Biochemist: Which surface of the target, a conserved domain protein from Methylocaldum marinum, does this nanobody cover?

Target: MIVFFAVFLLAGCSSKEKTTLKEALLAKFKDDSDLKDYKLDPETIADCVVSEIGNALPGFAGDPRRDQYFEAYTRFVNAKSPADAEKAVADYQHLFGSIKEARHAALSVTDHVMTCMGKGVAMAGDDKAEGN

Starting nanobody: QVQLQESGGGLVQAGGSLRLSCAASGIEFDISQMAWYRQTPGKQRERIAIISRTGITLYVDSVKGRFTISRDDAKNTMYLQMNSLIPEDTAVYYCNLRLFFGIIAEEFWGRGTQVTVSS

The predicted pose of the binder on its target:
Amino acid sequence: MIVFFAVFLLAGCSSKEKTTLKEALLAKFKDDSDLKDYKLDPETIADCVVSEIGNALPGFAGDPRRDQYFEAYTRFVNAKSPADAEKAVADYQHLFGSIKEARHAALSVTDHVMTCMGKGVAMAGDDKAEGN
Amino acid sequence: QVQLQESGGGLVQAGGSLRLSCAASGIEFDISQMAWYRQTPGKQRERIAIISRTGITLYVDSVKGRFTISRDDAKNTMYLQMNSLIPEDTAVYYCNLRLFFGIIAEEFWGRGTQVTVSS
Repeated sequence: MIVFFAVFLLAGCSSKEKTTLKEALLAKFKDDSDLKDYKLDPETIADCVVSEIGNALPGFAGDPRRDQYFEAYTRFVNAKSPADAEKAVADYQHLFGSIKEARHAALSVTDHVMTCMGKGVAMAGDDKAEGN
Repeated sequence: QVQLQESGGGLVQAGGSLRLSCAASGIEFDISQMAWYRQTPGKQRERIAIISRTGITLYVDSVKGRFTISRDDAKNTMYLQMNSLIPEDTAVYYCNLRLFFGIIAEEFWGRGTQVTVSS
């Protein structure tokens, strides 16, 4: 009984770290006025952002280094203050090769959000993203 | 300290054009997201256009095709080109800047510039 319950918890996702990142993003998006203003579904945007992050990472699906990256991005998303965000960047700097690269990665989350919002608006036929 | 200064507002006849500017200082402009909002008396402030730090833009339907947001990172300045103006565009226009630390942001506002479109 306990073993089957634990197996369901562990075997229920493709990547635990990827699912945790999606949940963190969704928590930030559910009350976001920008998504409401453009009539964008928070879960759709969260899925898109996770996919954009994953597509930018080295390695293959299931690579342990990719899971460490998803863990780092989850820490970046969950940061509660500028000081907390900088601590998260410092804690993961070796994964990214330097503190400068870790800051760049943390900043890229907002780039992915804007990309995904632009795709969502373009699919609705109301607006096209301008820029590269 | 971060400062945002709007300019370029004024009185214009319907069908005319205006170009608003927002000069930013005290901030790393090239890592910031910028937006234009507008507000008419008695209504909530409406975000009408966003430009990301990488140049992705979004518009509300009421201005799409008539207004163009842009940025010049070398001059730390954001612009709003407003064409085919109609009286309904009469409002105070506000510059908005979001500075991100990861996904959380500090938000900064300009004082606003009046745009009045006469019929």

Structural biologist: A mostly helical face that mixes hydrophobic and acidic side chains. The structures and binding outcomes here are computed estimates, not measurements. Numbering is sequential along each chain.

Biochemist: The first step is F100L, in CDR3, where Phe100 rests on target Thr110. What does it do to the strength of the complex?

Structural biologist: It is predicted to strengthen it, and becomes the current lead. Leu100 keeps that contact, binder Gly102 gains a backbone hydrogen bond to Thr110, and binder Glu106 meets target Pro82. A smaller hydrophobe may let the loop settle.

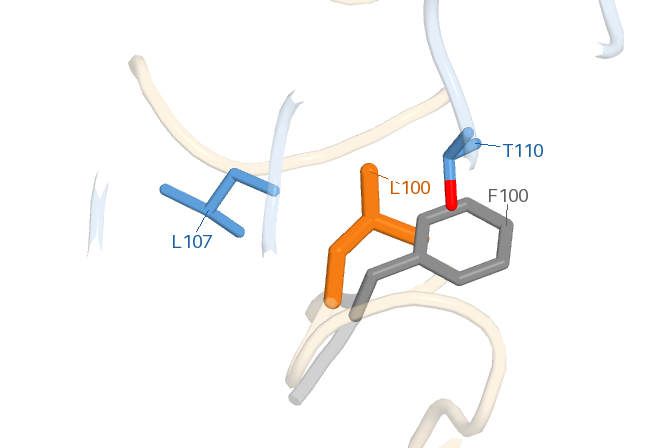
F100L, with the old side chain gray, the new one orange, and target Leu107 and Thr110 blue. Only one of the repeated predictions is pictured each time, with dashes for its possible hydrogen bonds; the text counts only contacts that most of the models share.

Biochemist: Binder Ile103 touches target Lys28 and Val77. With I103F, does the binder hold on any differently?

Structural biologist: Yes, it loses hold in the prediction. The ring adds target Leu25, Phe29 and Val109, but binder Arg98 loses its salt bridge to target Asp34. The bulk may shift the binder.

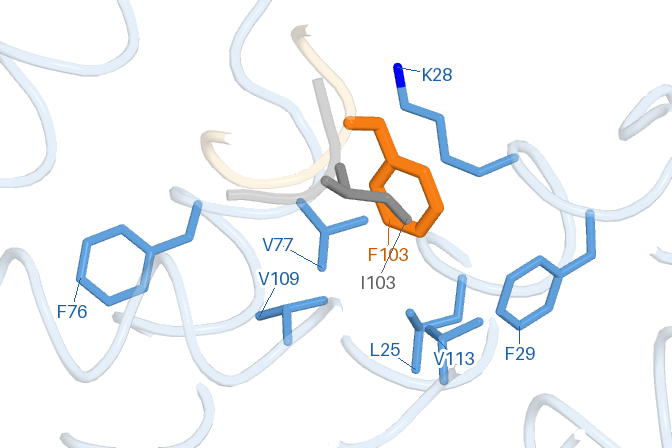
I103F among target Leu25, Lys28, Phe29 and Val77.

Biochemist: Binder Gln33, in CDR1, grazes target Asp34, Thr110 and Met114, while Leu100 lies against Thr110. Could Q33I with L100N give a tighter hold?

Structural biologist: No, a far looser one is predicted. Ile33 meets Thr110, but Asn100 only skims target Leu107. Losing leucine's hydrophobic contact may matter, though this pair cannot establish that.

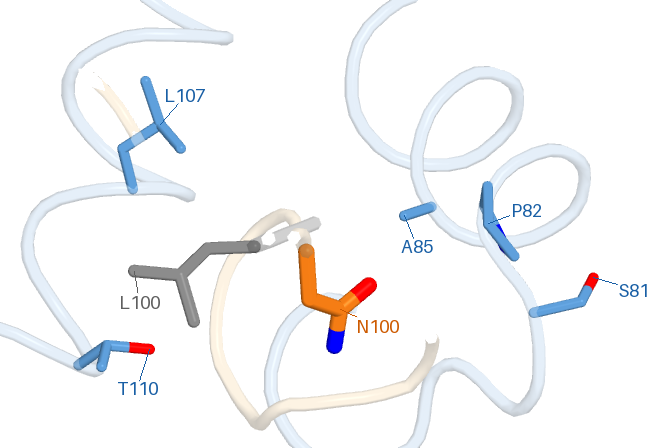
L100N near target Leu107 and Thr110.

Biochemist: In CDR2, Leu58 contacts target Tyr38, Met114, Met117 and Val121; in CDR3, Ile104 contacts target Lys80 and Ser81. What do L58P and I104V do to the complex?

Structural biologist: They strengthen it in the model, and both join the current lead. Pro58 gives up Met117 but hydrogen-bonds to Tyr38 through its backbone. Val104 adds target Ala79 and Pro82. Framework Arg47 gains contacts with target Asp37 and Tyr38 and a hydrogen bond to Asp34's backbone. Compact side chains may allow closer seating, but neither replacement earns separate credit.

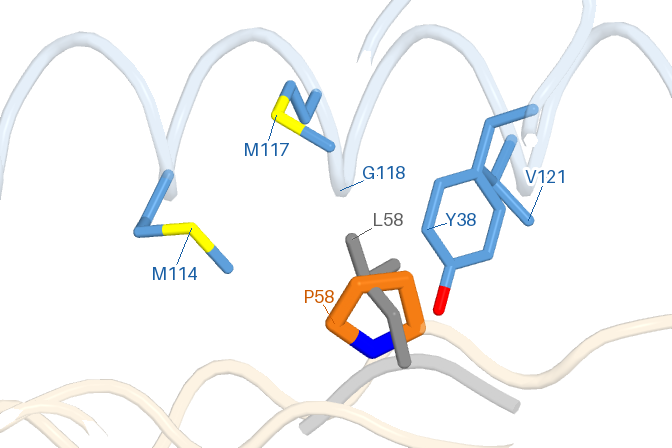
L58P beside target Tyr38, Met114 and Val121.

Biochemist: Binder Leu100 touches target Thr110, and Ile103 now touches target Lys28, Val77 and Val109. Do L100N and I103F change the hold?

Structural biologist: Yes, the predicted hold drops sharply. Asn100 stays on Thr110 and Phe103 trades Val109 for target Leu25 and Phe29, while binder Arg47 loses its hydrogen bond to Asp34's backbone. Polarity, bulk or both may unsettle the fit.

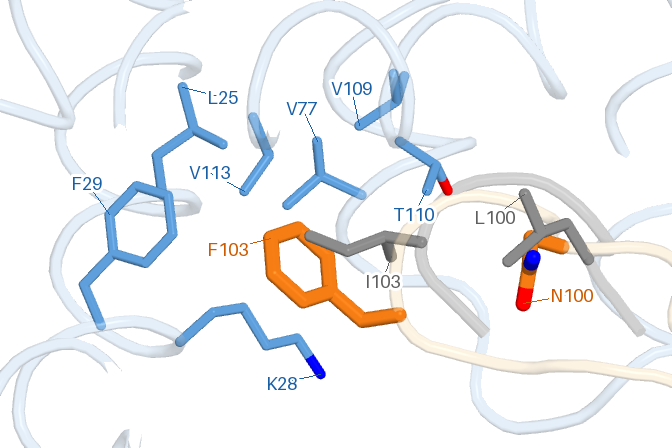
I103F and L100N with target Phe29, Val77 and Thr110.

Biochemist: Binder Phe101 sits on target Pro82, and Leu100 on Thr110. Could L100N with F101L tighten the hold?

Structural biologist: No, it is computed to be much looser. Asn100 keeps Thr110, while Leu101 trades Pro82 for target Ala85, Glu86, Ala106 and Leu107. These apparently cannot replace what the original pair provides.

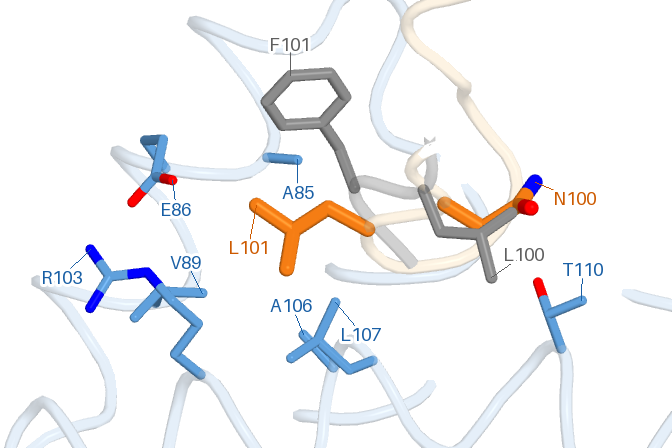
F101L and L100N with target Ala85, Leu107 and Thr110.

Biochemist: Binder Gly102 hydrogen-bonds through its backbone to target Thr110. What does G102R do to the complex?

Structural biologist: It greatly weakens the predicted complex, and no reliable binding arrangement emerges. Perhaps the loop needs glycine's small size or flexibility.

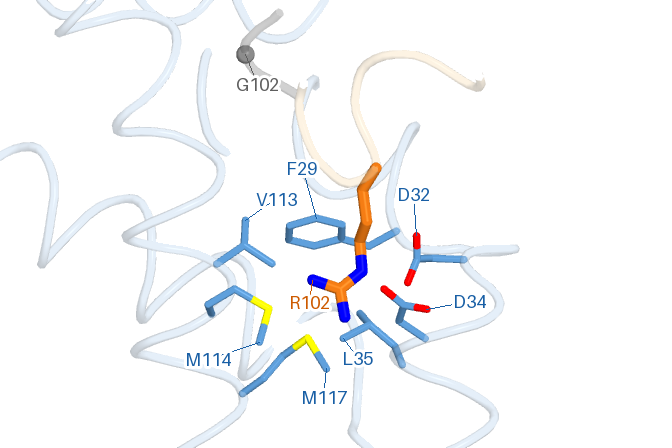
G102R laid onto the earlier design's pose, near target Phe29, Asp34 and Met114.

Biochemist: With F101L alone, replacing the ring on target Pro82, does the binder hold differently?

Structural biologist: Yes, it is expected to lose much of its hold. Leu101 contacts target Ala85 instead, and binder Glu106 also leaves Pro82. Aromatic rings stack well against proline, which may explain the preference.

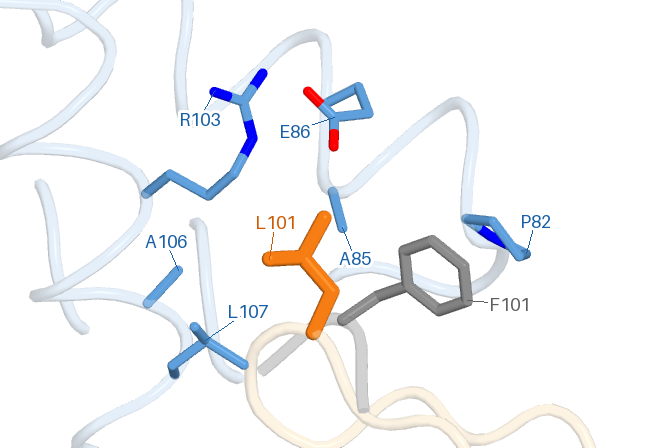
F101L near target Pro82 and Ala85.

Biochemist: Binder Gln33 now rests on target Met114, and Ile103 on target Lys28, Val77 and Val109. Could Q33W with I103L hold more tightly?

Structural biologist: No, the modelled hold is far looser. Trp33 adds target Thr110 and Leu103 keeps the same partners, but binder Arg47 and Glu106 lose contacts. Either shape change might displace the binder.

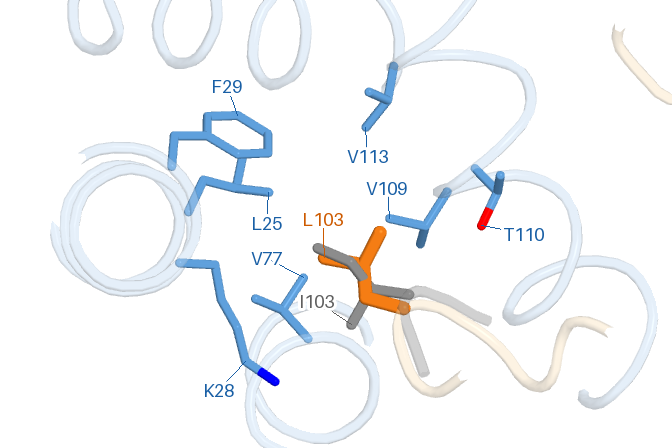
I103L among target Lys28, Val77 and Val109.

Biochemist: Binder Ile103 occupies that same patch, and Glu106 touches target Pro82. What do I103V and E106W do to the complex?

Structural biologist: They are predicted to weaken it severely. The binder cannot be placed with confidence, so contacts offer no explanation.

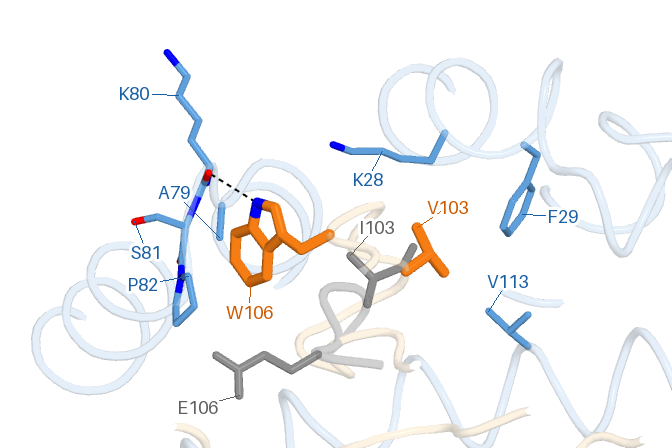
I103V and E106W with target Lys28, Phe29 and Pro82.

Biochemist: Tyr59, in CDR2, brushes target Tyr38 and Val121, while Leu100 touches Thr110. Do Y59D and L100M alter the hold?

Structural biologist: Yes, the binder is predicted to lose hold. Asp59 skims Tyr38 and Met100 keeps Thr110, but the hydrogen bonds from binder Gly102 to Thr110 and Arg47 to Asp34's backbone disappear. That may be the cost, whichever replacement causes it.

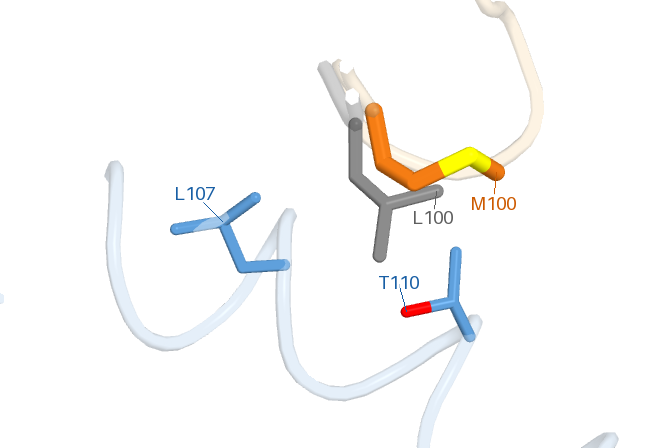
L100M beside target Leu107 and Thr110.

Biochemist: Could Q33I alone, replacing the glutamine on target Met114, give a tighter hold?

Structural biologist: No, the predicted hold stays similar, and the current lead keeps Gln33. Ile33 retains Met114 and adds target Thr110, so it seems to fit without contributing more.

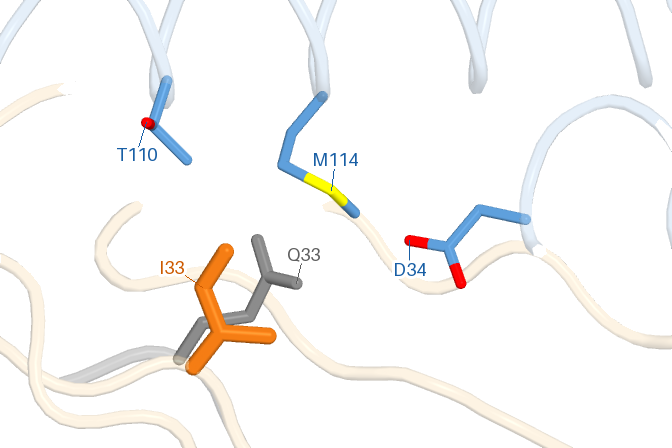
Q33I near target Asp34, Thr110 and Met114.

Biochemist: What does L100N alone, replacing the leucine on target Thr110, do to the complex?

Structural biologist: It weakens it greatly in the model. Asn100 hardly reaches Thr110, and binder Arg47 loses its salt bridge to target Asp37 and its bond to Asp34's backbone. A polar amide probably packs poorly here, which could account for much of the loss in the earlier pairs containing it.

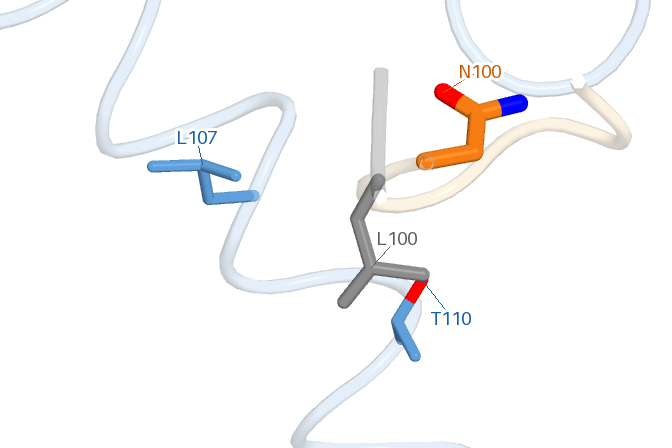
L100N beside target Leu107 and Thr110.

Biochemist: Binder Pro58 contacts target Tyr38, Met114 and Val121, and Ile103 contacts target Lys28, Val77 and Val109. With P58F and I103F, is the hold different?

Structural biologist: Yes, it is computed to be far weaker. Phe58 adds target Met117 and Gly118 but loses the hydrogen bond to Tyr38. Phe103 trades Val109 for target Leu25 and Phe29, and binder Arg47 loses contacts. The rings may prop the surfaces apart.

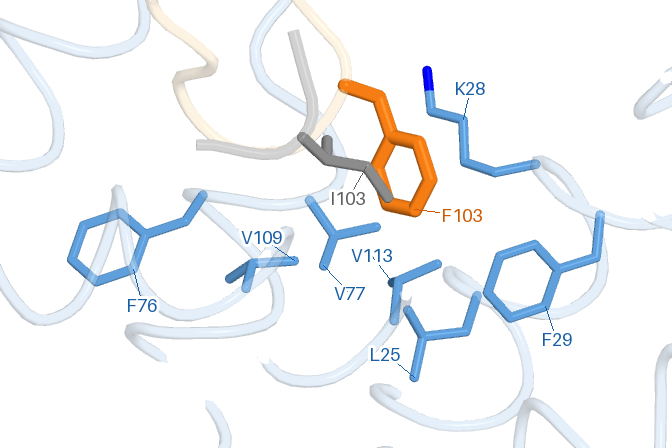
I103F with target Leu25, Phe29 and Val77.

Biochemist: Ser52, in CDR2, rests on target Met114, and binder Phe101 on target Pro82. Could S52W with F101L give a tighter hold?

Structural biologist: No, a much looser one is predicted, and the binder's placement is too uncertain to show new contacts. F101L alone is already costly, so the tryptophan's share is unclear.

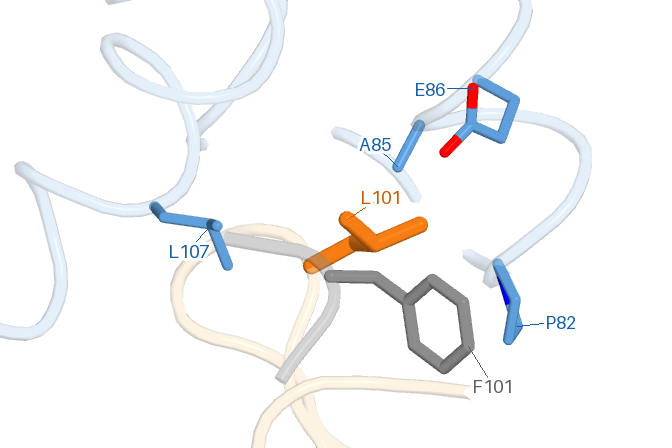
F101L near target Pro82, Ala85, Glu86 and Leu107.

Biochemist: Thr54, in CDR2, lies against target Asp111. What does T54R do to the strength of the complex?

Structural biologist: Nothing notable in the prediction, so Thr54 stays. Arg54 forms a salt bridge with Asp111, but binder Arg53 already makes one, so another may add little.

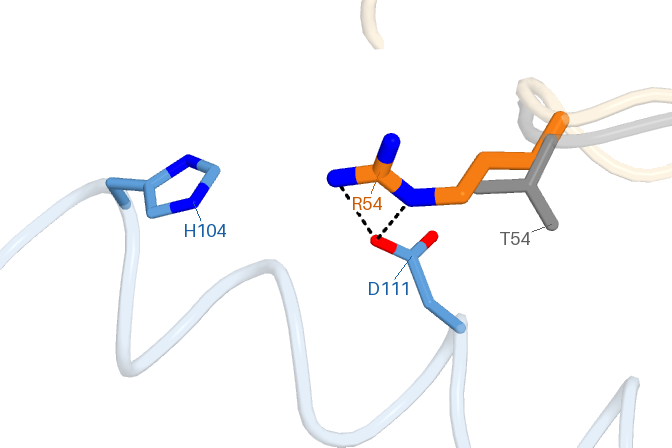
T54R near target His104 and Asp111.

Biochemist: Which design comes out best, and what does this target want?

Structural biologist: The one carrying F100L, L58P and I104V, predicted to bind far better than the start, with a confidently modelled interface.

Its sequence: QVQLQESGGGLVQAGGSLRLSCAASGIEFDISQMAWYRQTPGKQRERIAIISRTGITPYVDSVKGRFTISRDDAKNTMYLQMNSLIPEDTAVYYCNLRLLFGIVAEEFWGRGTQVTVSS

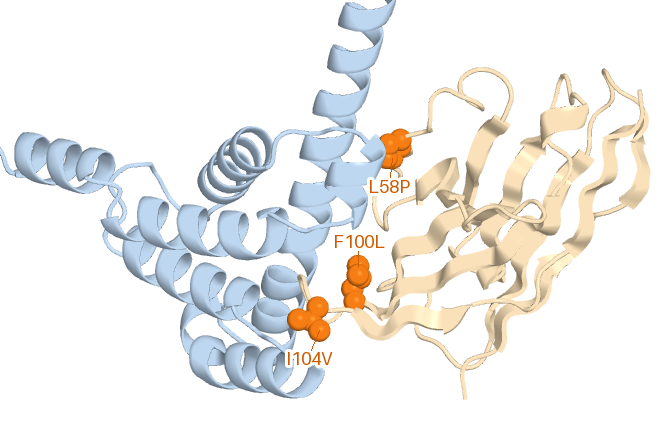
The whole final complex, target pale blue and binder pale orange, with the side chains from F100L, L58P and I104V as orange spheres.

Structural biologist: In CDR3, the predictions favor a medium hydrophobe, Leu100, on target Thr110; an aromatic Phe101 on target Pro82; Gly102 with its backbone bonded to Thr110; and branched Ile103 against target Lys28, Val77 and Val109. They favor compact Pro58 and Val104 as a pair, on target Tyr38 and the loop around Lys80 respectively.

Binder Ile50, Ser52 and Ile56 cover target Met114, while binder Arg47, Arg53 and Arg98 pair with the target's aspartates, though no step isolates their contributions. Binder positions 33 and 54 tolerate isoleucine and arginine respectively, without gain.

The predictions argue against asparagine at binder position 100, leucine at 101, arginine at 102 and phenylalanine at 103, and against extra local contacts that cost hydrogen bonds or salt bridges elsewhere.